Biochemist: The starting design is a 65-residue minibinder against a phage tail protein from Lactobacillaceae.

Target: MSVKISAKQELGVTKLFEVKESNKNIRATWELQKMMTKLSIVQETVGDSPADFEKVIDTMLDVQTKTINYIVNTLGLDDKQAAKVDEMEFNDTMTFAVRISSELLHIEAQPADEKETGLED

Starting design: MKKEEILRKLEERYEEVYGNSNYVGAFYTYAQFQYQIERADEKTGEKILKRYEKELEEVRKRRNQ

A model of the two together, with the target as the first chain:
Amino acid sequence: MSVKISAKQELGVTKLFEVKESNKNIRATWELQKMMTKLSIVQETVGDSPADFEKVIDTMLDVQTKTINYIVNTLGLDDKQAAKVDEMEFNDTMTFAVRISSELLHIEAQPADEKETGLED
Amino acid sequence: MKKEEILRKLEERYEEVYGNSNYVGAFYTYAQFQYQIERADEKTGEKILKRYEKELEEVRKRRNQ
Repeated sequence: MSVKISAKQELGVTKLFEVKESNKNIRATWELQKMMTKLSIVQETVGDSPADFEKVIDTMLDVQTKTINYIVNTLGLDDKQAAKVDEMEFNDTMTFAVRISSELLHIEAQPADEKETGLED
Repeated sequence: MKKEEILRKLEERYEEVYGNSNYVGAFYTYAQFQYQIERADEKTGEKILKRYEKELEEVRKRRNQ
């Protein structure tokens, strides 16, 4: 199966990108989520030492590179389109990645159902 | 409340906690809540906003420790 993803806002193209719901694409999506969770933990737990500061910076650089690569690889962007993603403000890049990943995983407004089931304990 | 207001409040809550900081992971989480609210009806969107507010409350408690 596949999903069709718009990039009109980000790339100015009207075509929809067809993205296969392959093991490769789904694995890449979970790896992105895992990476974002790790970054959040690092940013919340580091102290003020120079080593802690370097750890945060290294993680942020890695996250930026991997997020851009995720978008480029998942949508199959050519070099000109990839350059447009690289020129985006990073928060816009993150929003783009969130939308791609959410549509691939068919995430909808149902997280409360799983929490209700898990909360009965 | 209207979806536009729910989304405005989501942004306000994010900015109150993170607005002067480069918390990239926190923005990713904010964008996930935004995505879900945009696709939810208003009642479900309000529940999602309240869940985000609870998560931010836990962040503020950790910062005060």

How does it sit?

Structural biologist: Its second helix lies across a largely helical target surface. Binder Val24, Phe27, Tyr28 and Ala31 cover a hydrophobic patch including target Met36, Met94 and Val98. The preceding loop meets target Gln43, while binder Tyr35 rests against target Arg99, Ser102 and Glu103. All structures and binding outcomes here are computed, not measured.

Biochemist: With that as the reference, what does A26F+F27M+R51V do?

Structural biologist: It is predicted to impair binding severely, leaving no reliable pose. Binder Phe27 had covered target Asn91 and Met94. Losing that ring, or crowding target Ser40 from position 26, could be responsible.

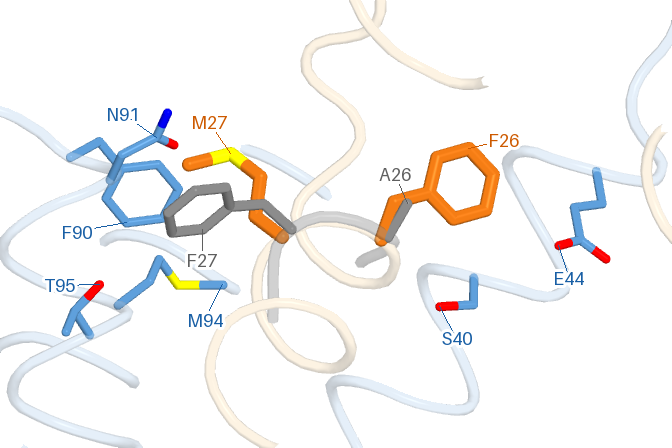
F27M and A26F overlaid on the earlier pose near target Ser40 and Met94, with old side chains gray, new ones orange and target residues blue. The close-ups each come from a single predicted structure, whose polar contacts are dashed; some don't hold up in repeat predictions, and the text doesn't count them.

Biochemist: And V24T+A31T?

Structural biologist: This mutant is predicted to diminish binding. Binder Thr24 keeps valine's contacts with target Leu39, Phe90 and Met94, and Thr31 adds target Thr95. Both put hydroxyls against a greasy surface, probably at a desolvation cost.

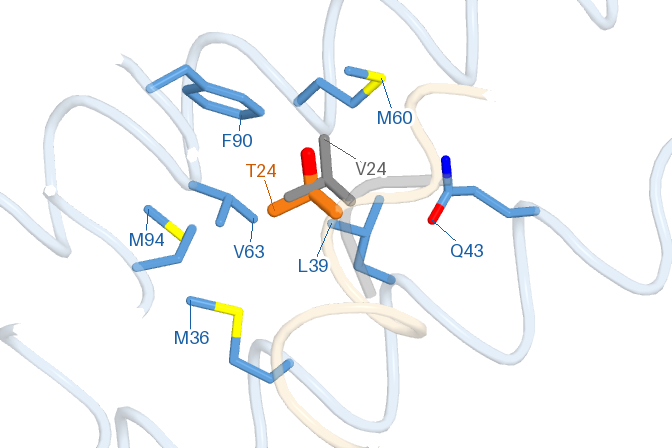
V24T among target Leu39, Phe90 and Met94.

Biochemist: What about N22L+Y28W+A31L?

Structural biologist: It is predicted to improve binding and becomes the reference. Binder Trp28 keeps tyrosine's contacts, adds target Met94 and Ala97, and hydrogen-bonds to target Gln33. Binder Leu31 now reaches target Met94 besides Val98, while Leu22 retains the loop's backbone bond to target Gln43. Fuller hydrophobic coverage plausibly helps, though no edit is isolated.

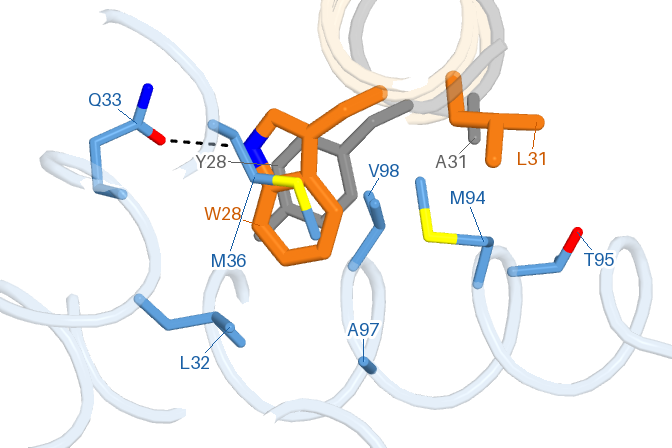
Y28W and A31L by target Gln33, Met94 and Val98.

Biochemist: How does W28F+I48F+K54F fare?

Structural biologist: Binding is predicted to diminish. Binder Phe28 loses target Ala97 and, lacking the indole NH, the bond to target Gln33. New contacts from Phe48, in the binder's third helix, to target Ala109 through Pro111 apparently don't compensate.

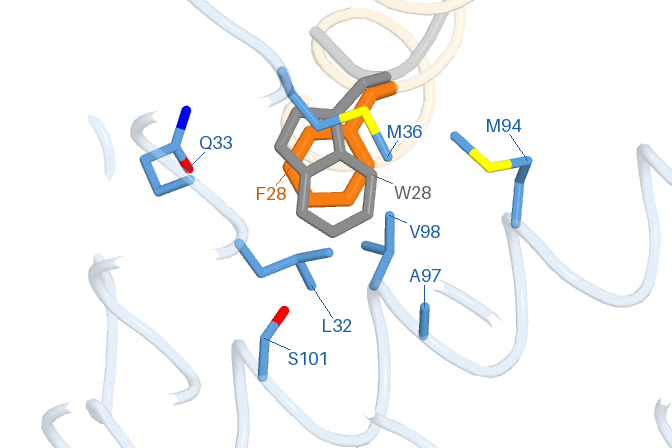
W28F near target Gln33, Ala97 and Val98.

Biochemist: And L31F+A40G+K50A?

Structural biologist: That is predicted to impair binding sharply, with no dependable placement. Binder Leu31 fitted against target Met94 and Val98, where a rigid ring may be too bulky. The other positions made little or no contact.

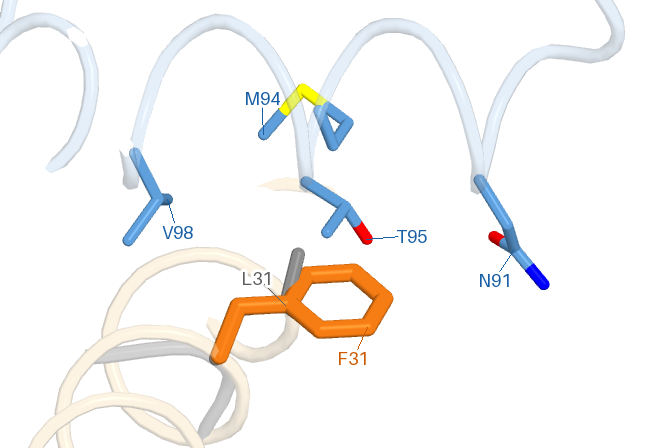
L31F by target Met94 and Val98.

Biochemist: What happens with G25L+F27Y+R63K?

Structural biologist: Predicted binding diminishes greatly. Binder Leu25 presses against target Met36 and Ser40, and hydrogen bonds to target Gln43 and Gln33 disappear, suggesting it wedges the helix away. Binder Tyr27 keeps phenylalanine's contacts, but Lys63 loses arginine's salt bridge to target Glu44.

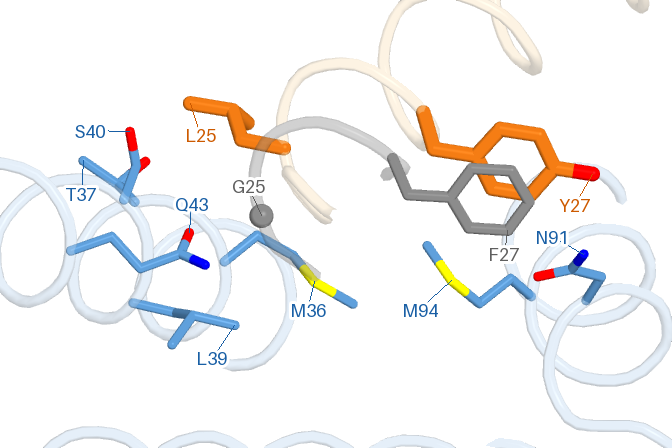
G25L and F27Y near target Met36, Ser40 and Met94.

Biochemist: And Y18F+Q32N+R39Y?

Structural biologist: It is predicted to impair binding heavily. Binder Asn32 touches target Val98 but seems too short for glutamine's bond to target Gln33. Binder Tyr39 finds target Glu108, while Phe18, in the first helix, loses a marginal contact with target Glu44.

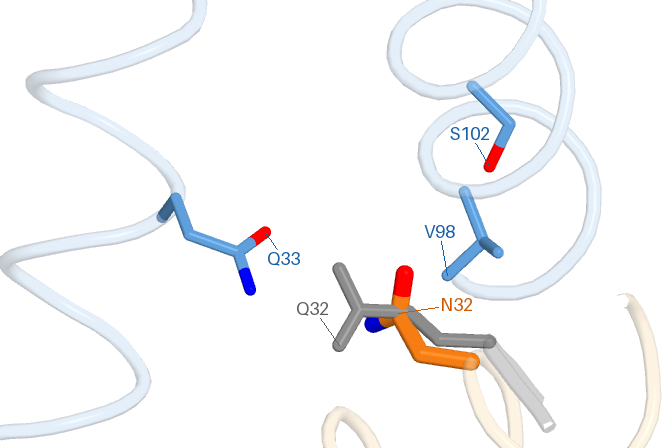
Q32N by target Gln33 and Val98.

Biochemist: What about A26L+A40W+T44M?

Structural biologist: This mutant is predicted to diminish binding drastically, and its pose is uncertain. Binder Ala26 lay near target Ser40, and binder Ala40 and Thr44 near target Ala109. Every replacement is larger, so crowding is plausible.

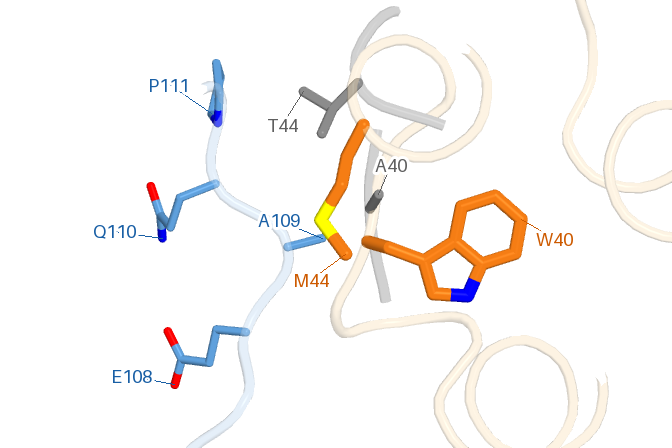
T44M and A40W overlaid on the earlier pose near target Ala109 and Gln110.

Biochemist: And Y23N+K54R?

Structural biologist: It is predicted to boost binding greatly and becomes the reference. In the binder's loop, Tyr23 merely leaned on target Gln43 and Glu44. Asn23 hydrogen-bonds to Glu44 and the target backbone at Ser40, so a compact amide seems to suit this polar edge. Binder position 54 makes no lasting contact either way.

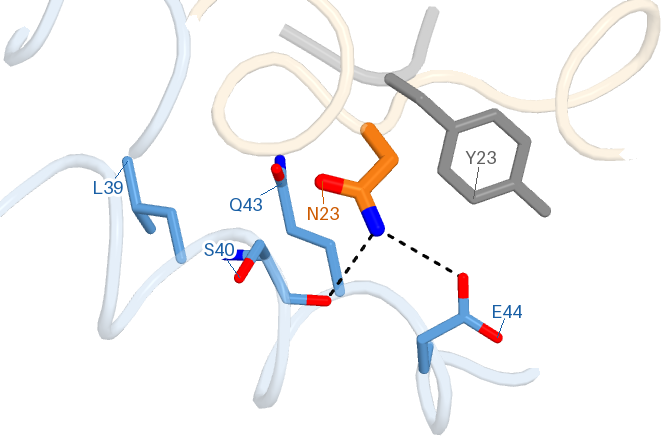
Y23N beside target Ser40, Gln43 and Glu44.

Biochemist: How about G25S+L31F+Y35A?

Structural biologist: Binding is predicted to diminish steeply, with no trustworthy pose. Phenylalanine at binder position 31 again accompanies that result, but alanine also removes binder Tyr35's broad face, and serine enlarges closely placed Gly25.

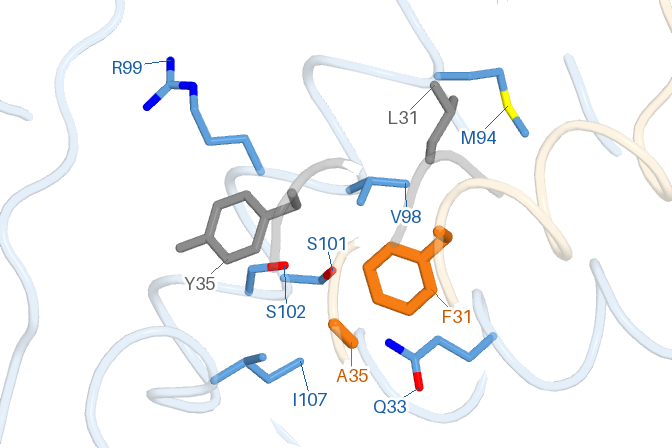
L31F and Y35A near target Met94, Val98 and Ser102.

Biochemist: And A26L+Y35I+R51N?

Structural biologist: It is predicted to impair binding strongly. Binder Ile35 touches target Val98, Arg99 and Ser102 but loses Glu103, perhaps lacking tyrosine's reach. Binder Leu26 now contacts target Ser40, possibly crowding it.

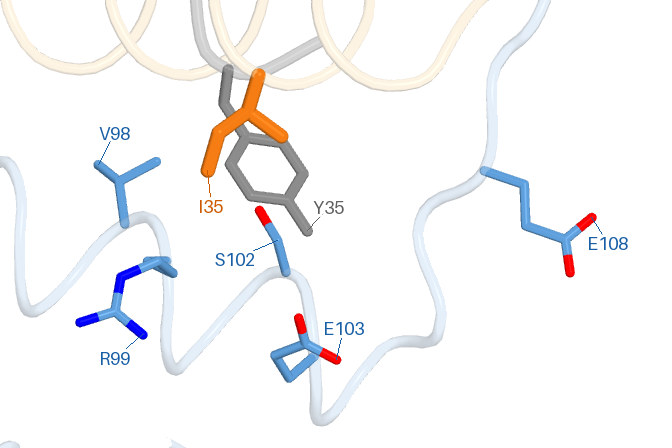
Y35I by target Arg99, Ser102 and Glu103.

Biochemist: What does L22P+G25R do?

Structural biologist: Predicted binding diminishes sharply, and the pose moves. Binder Arg25 lies against target Met36 and Thr37, Pro22 loses the backbone bond to target Gln43, and binder Asn23 leaves target Ser40. Added bulk or proline's constrained backbone could displace the loop.

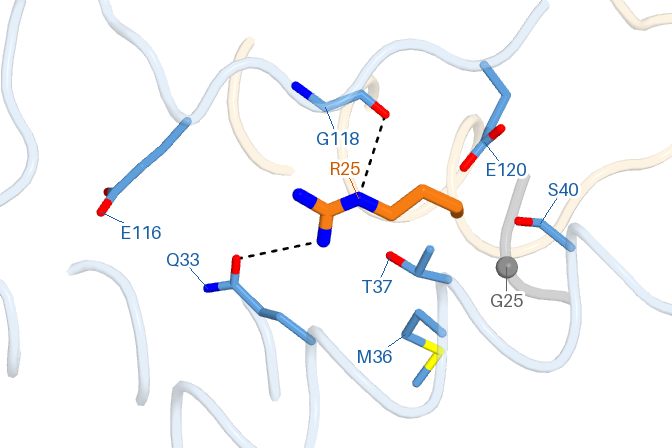
G25R near target Met36, Thr37 and Ser40.

Biochemist: And N23S+F27L+L31G?

Structural biologist: This is predicted to impair binding badly. Binder Ser23 bonds to target Gln43 instead of Ser40 and Glu44. Binder Leu27 retains phenylalanine's partners, but Gly31 only grazes target Val98, probably leaving a gap and weakening the helix.

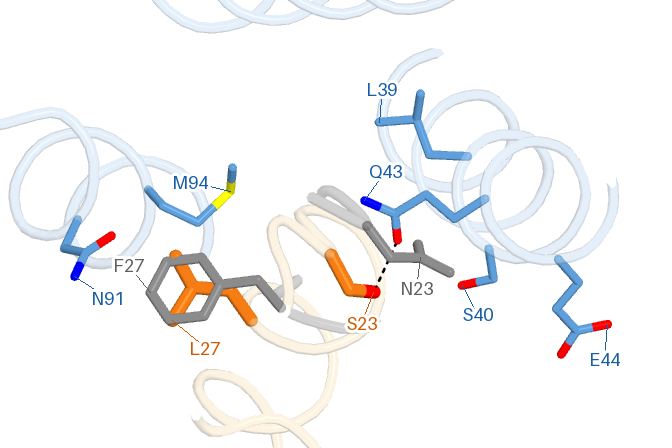
N23S and F27L near target Ser40, Gln43 and Met94.

Biochemist: What about Y35K+R39H?

Structural biologist: It is predicted to diminish binding substantially. Binder Lys35 only brushes target Arg99 and Ser102, and Arg99 may repel it. Binder His39 reaches target Glu108, apparently without making up for the lost tyrosine.

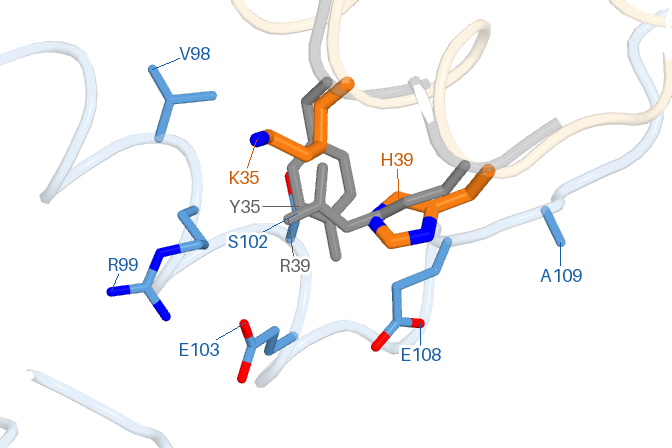
Y35K and R39H near target Arg99, Ser102 and Glu108.

Biochemist: And K9L+S21R+A26G?

Structural biologist: This mutant is predicted to improve binding and becomes the reference. Where serine made no lasting contact, Arg21 in the binder's loop forms a salt bridge with target Glu44, the likeliest contributor. Binder Leu22 gains target Met60 but loses its bond to target Gln43. Binder Gly26 still skims target Ser40, and Leu9 stays off the interface.

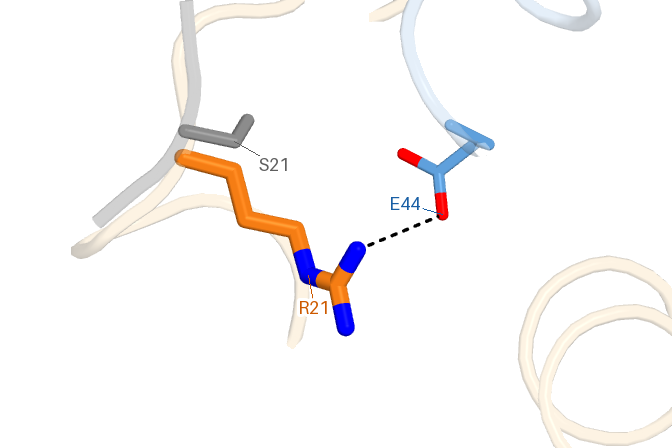
S21R beside target Glu44.

Biochemist: How does G25S+F27W+R39E fare?

Structural biologist: It is predicted to impair binding severely, without a credible pose. Binder positions 25 and 27 both grow at the interface, and Glu39 puts negative charge near target Glu103. Any could contribute.

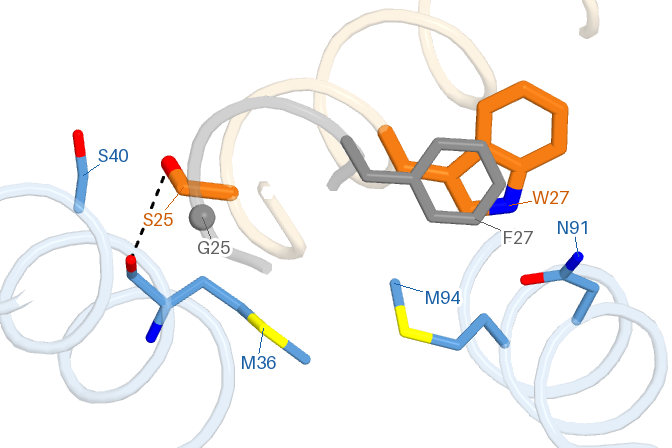
G25S and F27W near target Met36, Ser40 and Met94.

Biochemist: And L22K+Q32D+D41A?

Structural biologist: Predicted binding diminishes dramatically, and no placement is reliable. Charges replace binder Leu22, which touched target Met60, and binder Gln32, which met target Gln33 and Val98. Burying those charges would probably be costly.

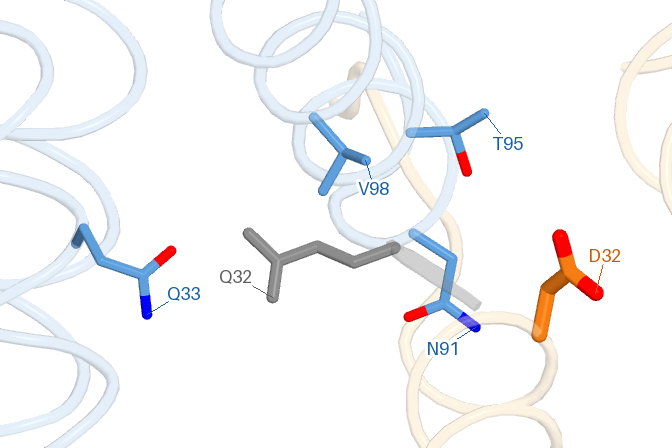
Q32D overlaid on the earlier pose near target Gln33 and Val98.

Biochemist: What about V24T+Y35H?

Structural biologist: It is predicted to impair binding greatly. Binder Thr24 trades target Met36 and Met60 for Leu39, again bringing a hydroxyl into hydrophobic surroundings. Binder His35, smaller than tyrosine, loses target Glu103.

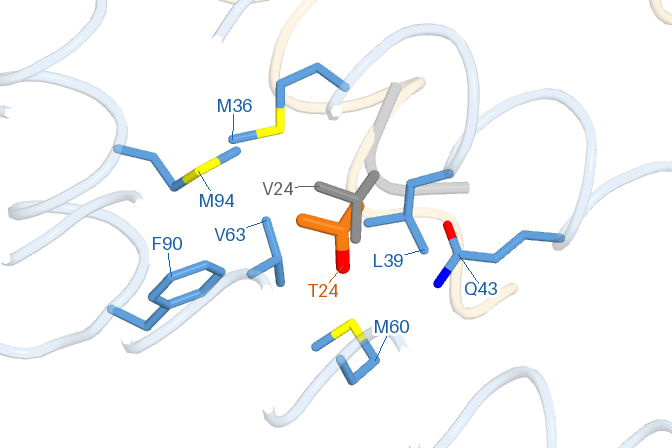
V24T among target Met36, Leu39, Met60 and Phe90.

Biochemist: And L22F+N23L+G25N?

Structural biologist: That is predicted to diminish binding. Binder Phe22 adds target Phe90, and Asn25 makes a backbone bond to target Ser40. But binder Leu23 cannot make asparagine's hydrogen bonds, and Arg21's salt bridge disappears, losses that seem to outweigh the gains.

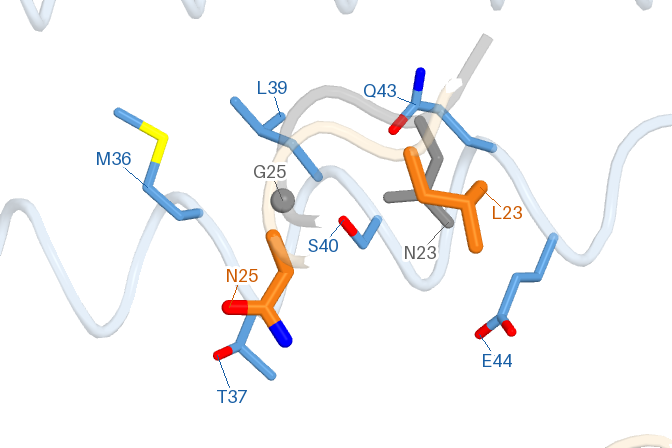
N23L and G25N near target Ser40, Gln43 and Glu44.

Biochemist: Which design comes out best?

Structural biologist: The one carrying K9L+S21R+N22L+Y23N+A26G+Y28W+A31L. It is predicted to boost binding greatly over the start, with a confidently modelled interface.

Final design: MKKEEILRLLEERYEEVYGNRLNVGGFWTYLQFQYQIERADEKTGEKILKRYERELEEVRKRRNQ

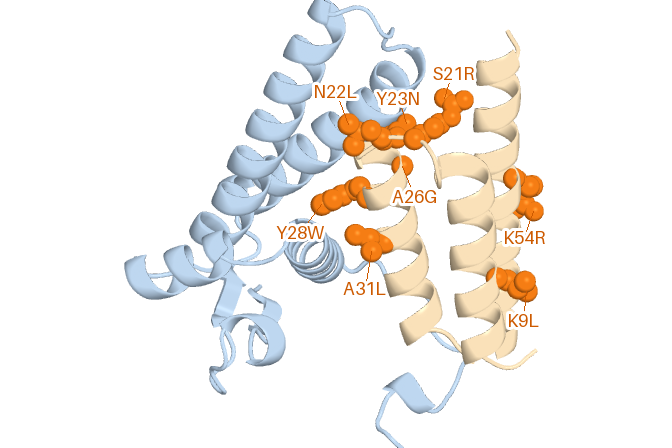
The final complex, target pale blue and binder pale orange, with side chains changed from the start as orange spheres.

Biochemist: So what does this target want?

Structural biologist: The predictions favor a hydrophobic core of binder Val24, Phe27, Trp28 and Leu31 over target Met36, Phe90, Met94 and Val98, with binder Leu22 against target Met60. Around it, they favor binder Asn23, Arg21 and Arg63 bonding to target Glu44, binder Trp28 and Gln32 bonding to target Gln33, and binder Tyr35 spanning target Arg99, Ser102 and Glu103.

Because edits come in groups, individual preferences are inferences. On the binder, the predictions favor glycine at 25 and a tiny residue at 26. They argue against threonine at 24, phenylalanine or glycine at 31, shortening Gln32, and replacing the rings at 27, 28 and 35.